# Reshaping a nanobody against UPF0122 protein GXY50_07440

The target is UPF0122 protein GXY50_07440 from a Syntrophomonadaceae bacterium: MLEKLDKLVILFDFYGPLLTERQKQVFELHYEADLGLSEVAQQMAITRQGVFDLLKRTEQALERYEEKLMLVHRFQEDRKKIEEAYLILSRPDHNNTDLIAQAADRLAQVLNTDSIPKGVDGNGF

The starting nanobody, numbered sequentially rather than by an antibody scheme, is: QVQLVESGGGLVQAGGSLRLSCAASGATSSLKAVTWFRQAPGKEREFVAAVLLSTGVTTYLPSVKGRFTISRDNAKNTVYLQMSSLKPEDTAVYYCGGIVINDYYDDDGREYWGQGTQVTVSS

Computed backbone of the complex, before any changes:
């Protein structure tokens, strides 16, 4: 389950390059260095209210970039497909031809290719 | 200011290929991301692909992933959308968009759009 802080950190990992330098700084000091608003205000030479406003703008900007670009959503969808393939292959009966085809289909969706043809033996994997 | 100009559209048979170009001019050092959208008649504008210019990270609409590839030529300030295995459903006006960041004003990114280029895929 993704908490608000974990969501913001993931957004920052992808969209940090789209933030201004001051937005990056306030985010890093508060969320990554764990400084309170007054401590951040002192370091950035602005008011405590200025820090609060800048953090809110930064959070909103990160969310708006995700609405436009969907990088986190698509990354998480691909990760989910990889995890599903892993779980299928981790079953005690993973040598079952139908299960291998299901795992291959999940991986093909991540690679955006057609499913591996049924005539291809697993020896080529 | 940044200006974006699309080119490379045209008429192509299903299964064919086209390469769209998005040429950027002006204050291109402030351009941080390029997106491709498309709009078919009677439909809402649809996201197709994007690239973050600083990292090279790309993303694609699932229905075009594997058929479309975004690439760039930094020397020409141009982003390409290589389209292959085209289907009639890909028929649309294709737009490139850009996100520009200005550190001086501490603003959210500004979006810029080109005028669009028509892609028509015949069956």
């Amino acid at each position: 389950m993704l908490e608000k802080l974990d969501k913001l950190v993931i957004l920052f990992d992808f969209y940090g390059p789209l933030l201004t330098e001051r937005q990056k700084q306030v985010f890093e000091l508060h969320y990554e260095a764990d400084l309170g608003l007054s401590e951040v205000a002192q370091q950035m030479a602005i008011t405590r209210q200025g820090v609060f406003d800048l953090l809110k703008r930064t959070e909103q900007a990160l969310e708006r970039y995700e609405e436009k670009l969907m990088l986190v959503h698509r990354f998480q969808e691909d990760r989910k497909k990889i995890e599903e393939a892993y779980l299928i292959l981790s079953r005690p009966d993973h040598n079952n031809t139908d299960l291998i085809a299901q795992a291959a289909d999940r991986l093909a969706q991540v690679l955006n290719t057609d499913s591996i043809p049924k005539g291809v033996d697993g020896n080529g994997f | 200011q940044v200006q974006l100009v699309e080119s490379g559209g045209g008429l192509v048979q299903a299964g064919g290929s086209l390469r769209l170009s998005c040429a950027a001019s002006g204050a291109t050092s402030s351009l941080k991301a390029v997106t491709w959208f498309r709009q078919a008649p009677g439909k809402e504008r649809e996201f197709v692909a994007a690239v973050l210019l600083s990292t090279g990270v790309t993303t694609y609409l699932p229905s075009v992933k594997g058929r479309f590839t975004i690439s760039r030529d930094n020397a020409k300030n141009t982003v390409y959308l290589q389209m292959s295995s085209l289907k009639p459903e890909d028929t649309a006006v294709y737009y490139c968009g850009g996100i520009v960041i200005n550190d001086y004003y501490d603003d959210d990114g500004r979006e810029y759009w080109g005028q669009g280029t028509q892609v028509t895929v015949s069956s």

Every structure here is computed, and every effect comes from comparing predicted interfaces, not from measurement.

## CDR2 and CDR3 around the target's Leu18

The first mutant changes the binder's Leu52 to Phe, with the starting design as the reference. In the reference, this CDR2 leucine rests against the target's Leu18 and Leu71. The predicted effect is negative, so Leu52 stays. The mutant cannot be placed reliably on the target, which leaves its contacts unknown. Phenylalanine is also hydrophobic, so the likely difficulty is the size and shape of its rigid ring.

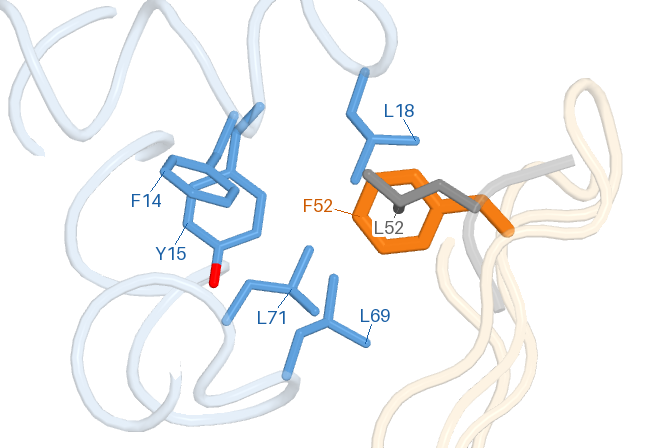
Leu52 to Phe, with the old side chain in gray, the new one in orange, and target residues including Leu18 and Leu71 in blue. Here and below, any dashes link polar atoms that lie close in one sampled model; the text follows the consensus of the predictions, so the two can differ.

In CDR3, the binder's Ile101 lies against the target's Leu18 and Thr20. Changing Ile101 to Phe has a negative predicted effect. Again there is no trustworthy model of the complex, and one can only suggest that the ring needs more room than this site offers.

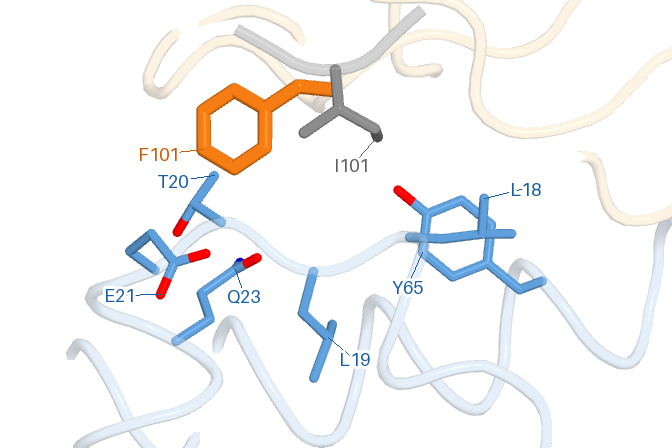
Ile101 to Phe, overlaid on the reference pose near the target's Leu18, Thr20 and Tyr65.

The next mutant changes Ile101 to His, at the same spot beside the target's Leu18 and Thr20. Here the predicted effect is also negative, and the binding arrangement is uncertain. Histidine is much more polar than phenylalanine, yet both do worse than isoleucine, which points to their shared feature, a flat ring, as a possible cause.

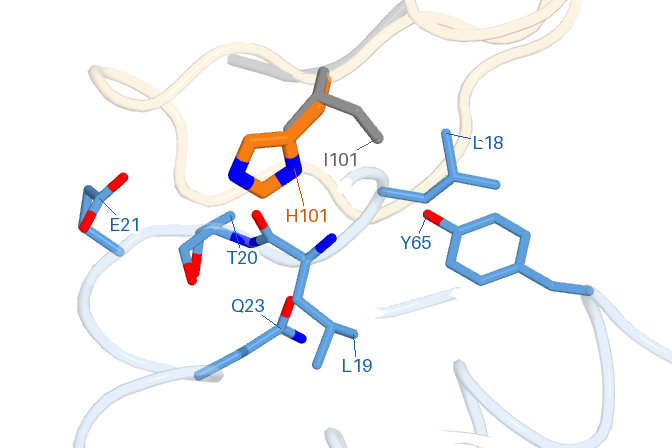
Ile101 to His, overlaid on the reference pose near the target's Leu18, Thr20 and Glu21.

Changing Ile101 to Val removes one carbon from the side chain that meets the target's Leu18 and Thr20. The predicted effect is positive, and this mutant becomes the reference. Valine keeps both contacts, while the binder's Asp106 loses a hydrogen bond to the target's Thr20. The contacts alone do not explain the gain, though a smaller branched side chain may fit with less crowding.

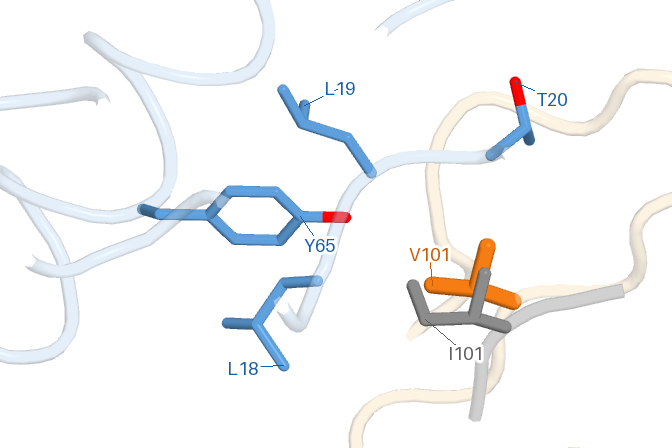
Ile101 to Val, beside the target's Leu18, Leu19, Thr20 and Tyr65.

Back in CDR2, Leu52 to Ile keeps the size of the residue touching the target's Leu18 and Leu71 but moves its branch point toward the backbone. This has a positive predicted effect, so the reference now carries Ile52 and Val101. Isoleucine stays against the target's Leu71 and trades Leu18 for Pro17. Since the two side chains are isomers, shape is the probable advantage.

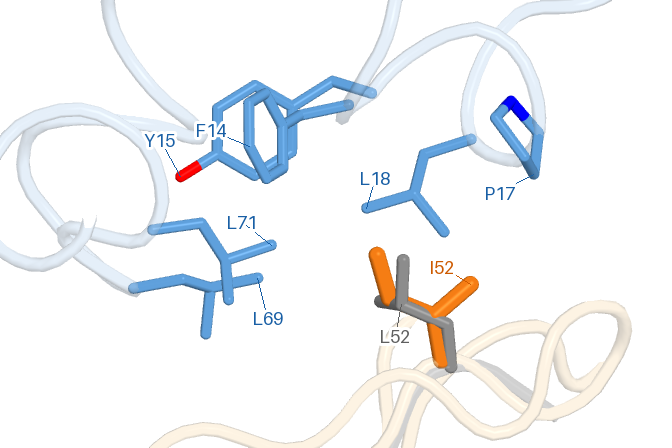
Leu52 to Ile, among target residues including Pro17, Leu18 and Leu71.

## The target's Tyr65 and the arginines facing CDR3

The binder's Ile99, in CDR3, leans on the target's Tyr65. For Ile99 to Leu, the predicted effect is negative, and isoleucine is retained. Leucine keeps that contact and also reaches the target's Leu18. Other contacts appear, including a salt bridge from the binder's Asp107 to the target's Arg57. However, the binder's Val101 and Ile52 lose touch with the target's Leu18 and Pro17, respectively. Leucine may be displacing its neighbors, at a cost that the new contacts do not repay.

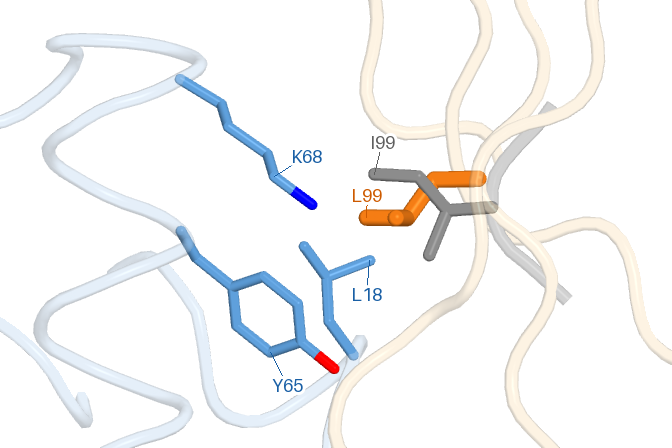
Ile99 to Leu, with the target's Leu18, Tyr65 and Lys68.

Further along CDR3, Asp108 to Met replaces a residue that touches the target's Ala61 and forms a salt bridge with its Arg64. The predicted effect is neutral, and the reference keeps Asp108. Methionine lies along the target's Arg64, Tyr65 and Lys68. Arginine and lysine have long hydrocarbon stems beneath their charged tips, so nonpolar contact there plausibly makes up for the lost salt bridge.

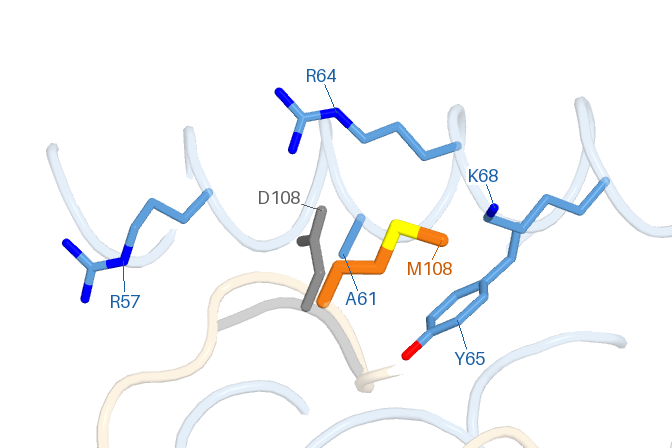
Asp108 to Met, near the target's Ala61, Arg64, Tyr65 and Lys68.

## The target's surface from Pro17 to Arg22

One mutant combines Ser54 to Asn in CDR2 with Asp106 to Gly in CDR3. Ser54 only grazes the target's Pro17, whereas Asp106 makes a salt bridge with the target's Arg22 and a backbone hydrogen bond to its Arg57. Together the changes have a negative predicted effect, and neither is kept. Asn54 settles against Pro17, but Gly106 loses both of the aspartate's interactions. Glycine may loosen the loop, although this mutant cannot show which change is responsible.

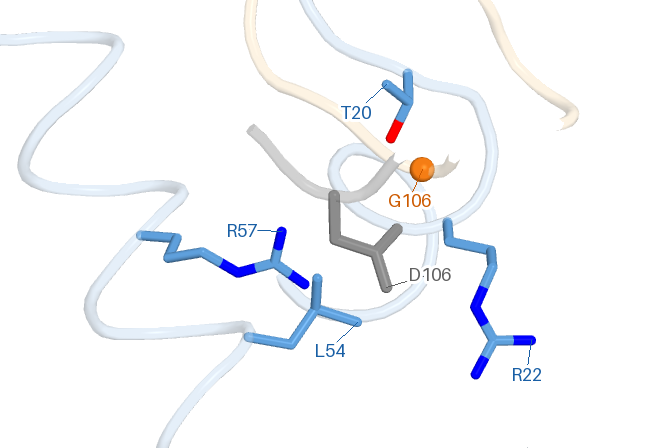
Asp106 to Gly, with the target's Thr20, Arg22, Leu54 and Arg57.

The binder's Ile52 sits against the target's Pro17 and Leu71, and Ile52 to Ala shortens it to a methyl group. The predicted effect is strongly negative, so Ile52 stays. No dependable pose emerges, but alanine probably leaves a gap over the hydrophobic surface. Taken with the phenylalanine result, this suggests that position 52 needs a medium-sized side chain.

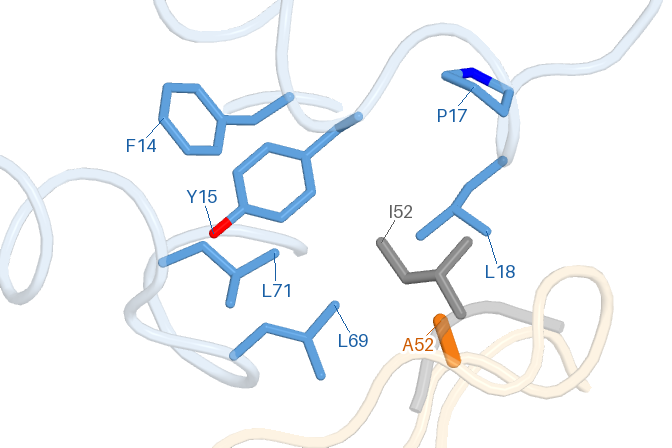
Ile52 to Ala, among target residues including Tyr15, Pro17 and Leu71.

Changing the binder's Asp106 to Asn removes the charge from the residue that pairs with the target's Arg22 and bonds through its backbone to Arg57. The prediction is essentially unchanged, and Asp106 remains. Asparagine gives up the salt bridge but preserves the backbone hydrogen bond. The charge therefore seems dispensable, and its loss alone is unlikely to explain the earlier double mutant.

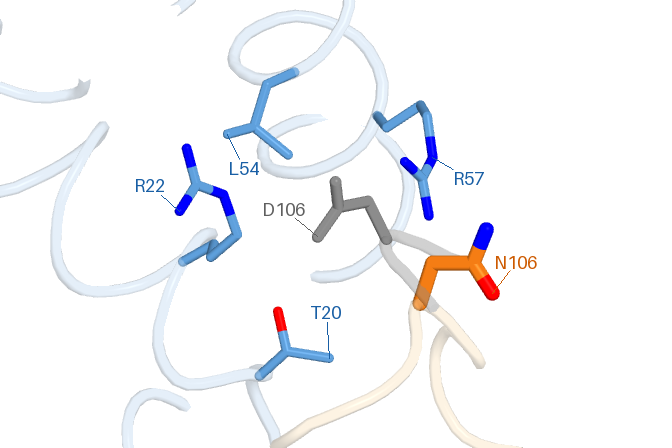
Asp106 to Asn, with the target's Thr20, Arg22, Leu54 and Arg57.

In CDR2, Thr55 makes only glancing contact with the target's Pro17. The change of Thr55 to Met comes out neutral in the prediction and is not carried forward. Methionine does make fuller contact with Pro17, but any benefit may be offset by the cost of holding a flexible side chain still.

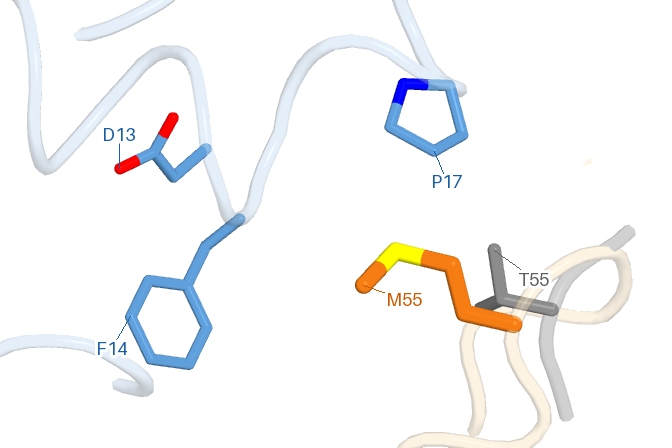
Thr55 to Met, beside the target's Asp13, Phe14 and Pro17.

The next mutant changes the binder's Val101 to Phe, where valine contacts the target's Leu18 and Thr20. Its predicted effect is strongly negative, and valine stays. The complex cannot be modelled with confidence, but the result agrees with the earlier changes here: the site appears to suit a compact side chain better than a ring.

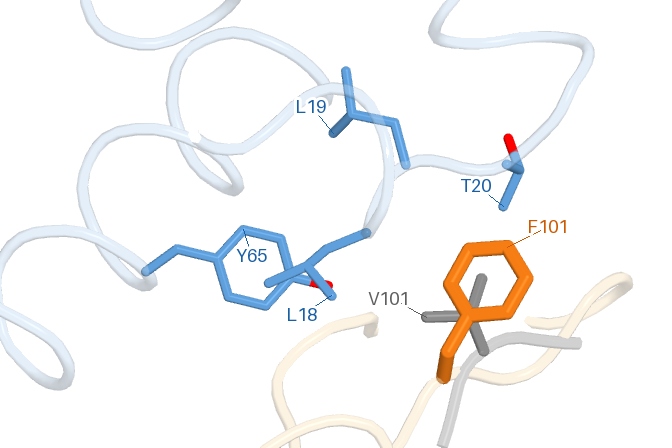
Val101 to Phe, beside the target's Leu18, Leu19, Thr20 and Tyr65.

## The target's helical face from Arg57 to Leu71

Another mutant pairs Thr58 to Gln in CDR2 with Asn102 to Asp in CDR3. The original residues merely brush the target, at Leu71 and Thr20 respectively. The predicted effect is positive, and both changes enter the reference.

The new side chains are just as peripheral, and the differences lie elsewhere. In CDR1, Lys32 gains contact with the target's Leu18, and Ala33 with its Leu18 and Leu69. Meanwhile the binder's Ile52 leaves the target's Pro17, and the binder's Thr59 and Tyr60 lose hydrogen bonds to the target's Arg74. The nanobody may be seating itself differently, with CDR1 closer to the leucines, but neither change can be credited separately.

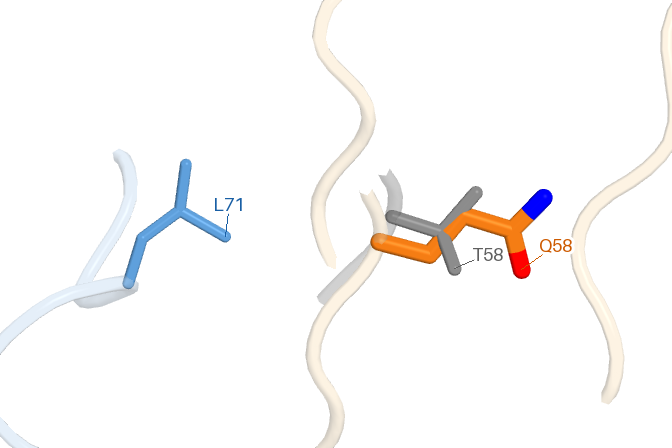
Thr58 to Gln, near the target's Leu71.

In this reference, the binder's Asp108 hydrogen-bonds to the target's Gln23 and forms salt bridges with its Arg57 and Arg64. Changing Asp108 to Pro gives a negative predicted effect, so the aspartate stays. Proline only skims the target. The backbone hydrogen bond from the binder's Asp106 to the target's Arg57 is among the other losses, although the binder's Glu111 gains a salt bridge with Arg64. Methionine is tolerated here in an earlier reference, so charge is probably not the whole explanation. Proline offers little replacement contact and may also distort the loop.

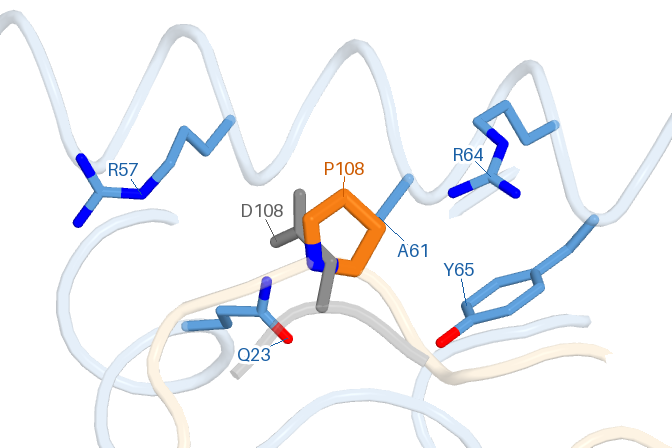
Asp108 to Pro, with target residues including Gln23, Arg57 and Arg64.

The binder's Val57, in CDR2, rests on the target's Leu71. For Val57 to Phe the predicted effect is negative, and valine is retained. The ring keeps Leu71 and reaches the target's Phe14, and the binder's Ile52 and Thr59 also gain contacts. In CDR1, however, Ala33 comes away from the target's Leu18 and Leu69, and Thr35 loses its hydrogen bond to the backbone of the target's Lys68. The larger residue may tilt the binder toward CDR2 at the expense of CDR1.

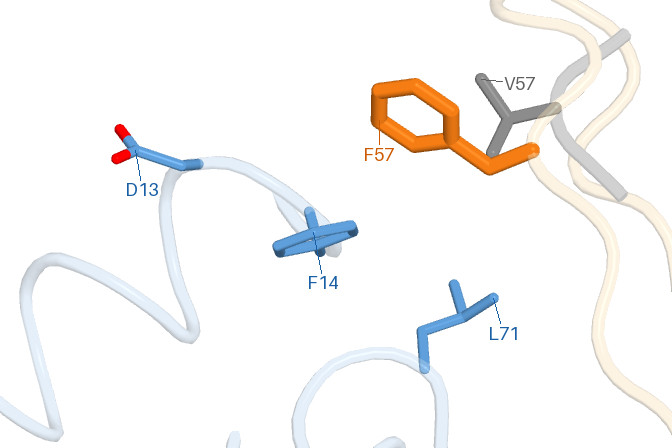
Val57 to Phe, beside the target's Asp13, Phe14 and Leu71.

## The interface as a whole

The best design carries Leu52 to Ile, Thr58 to Gln, Ile101 to Val and Asn102 to Asp. Relative to the start, their combined predicted effect is strongly positive, and the interface is modelled with confidence.

Its sequence is: QVQLVESGGGLVQAGGSLRLSCAASGATSSLKAVTWFRQAPGKEREFVAAVILSTGVQTYLPSVKGRFTISRDNAKNTVYLQMSSLKPEDTAVYYCGGIVVDDYYDDDGREYWGQGTQVTVSS

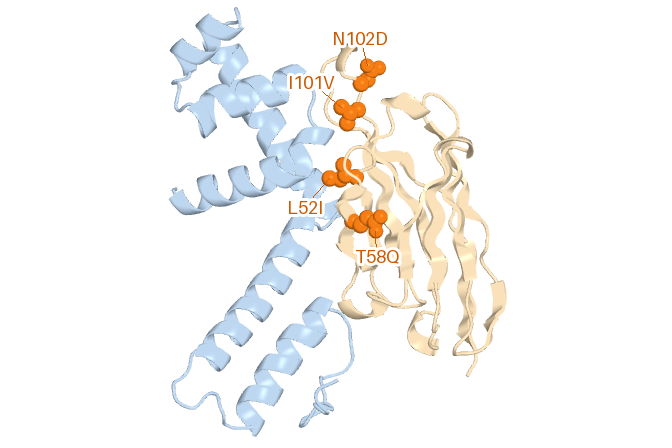
The whole final complex, with the target in pale blue, the binder in pale orange and the side chains that differ from the start as orange spheres.

The predictions favor a binder that covers the target's Leu18, Tyr65, Leu69 and Leu71 with closely fitted aliphatic side chains. Among those tried, isoleucine does best at binder positions 52 and 99, and valine at 57 and 101. In the final model, Ile52 also meets the target's Tyr15, and the binder's Lys32, Ala33 and Thr35 help cover the leucines. Gln58 and Asp102 are favored as a pair, apparently through an indirect effect.

Beside this hydrophobic patch, the binder's Asp106, Asp108 and Glu111 pair with the target's Arg22, Arg57, Arg64 and Lys68. Not every charge appears essential: asparagine serves about equally well at 106, where it keeps the backbone hydrogen bond, as does methionine at 108, where it supplies nonpolar contact.

The predictions disfavor aromatic rings at binder positions 52, 57 and 101, alanine at 52, leucine at 99, proline at 108, and Asn54 combined with Gly106. On this target they reward small adjustments of shape, and an added contact has to be weighed against what the rest of the binder gives up.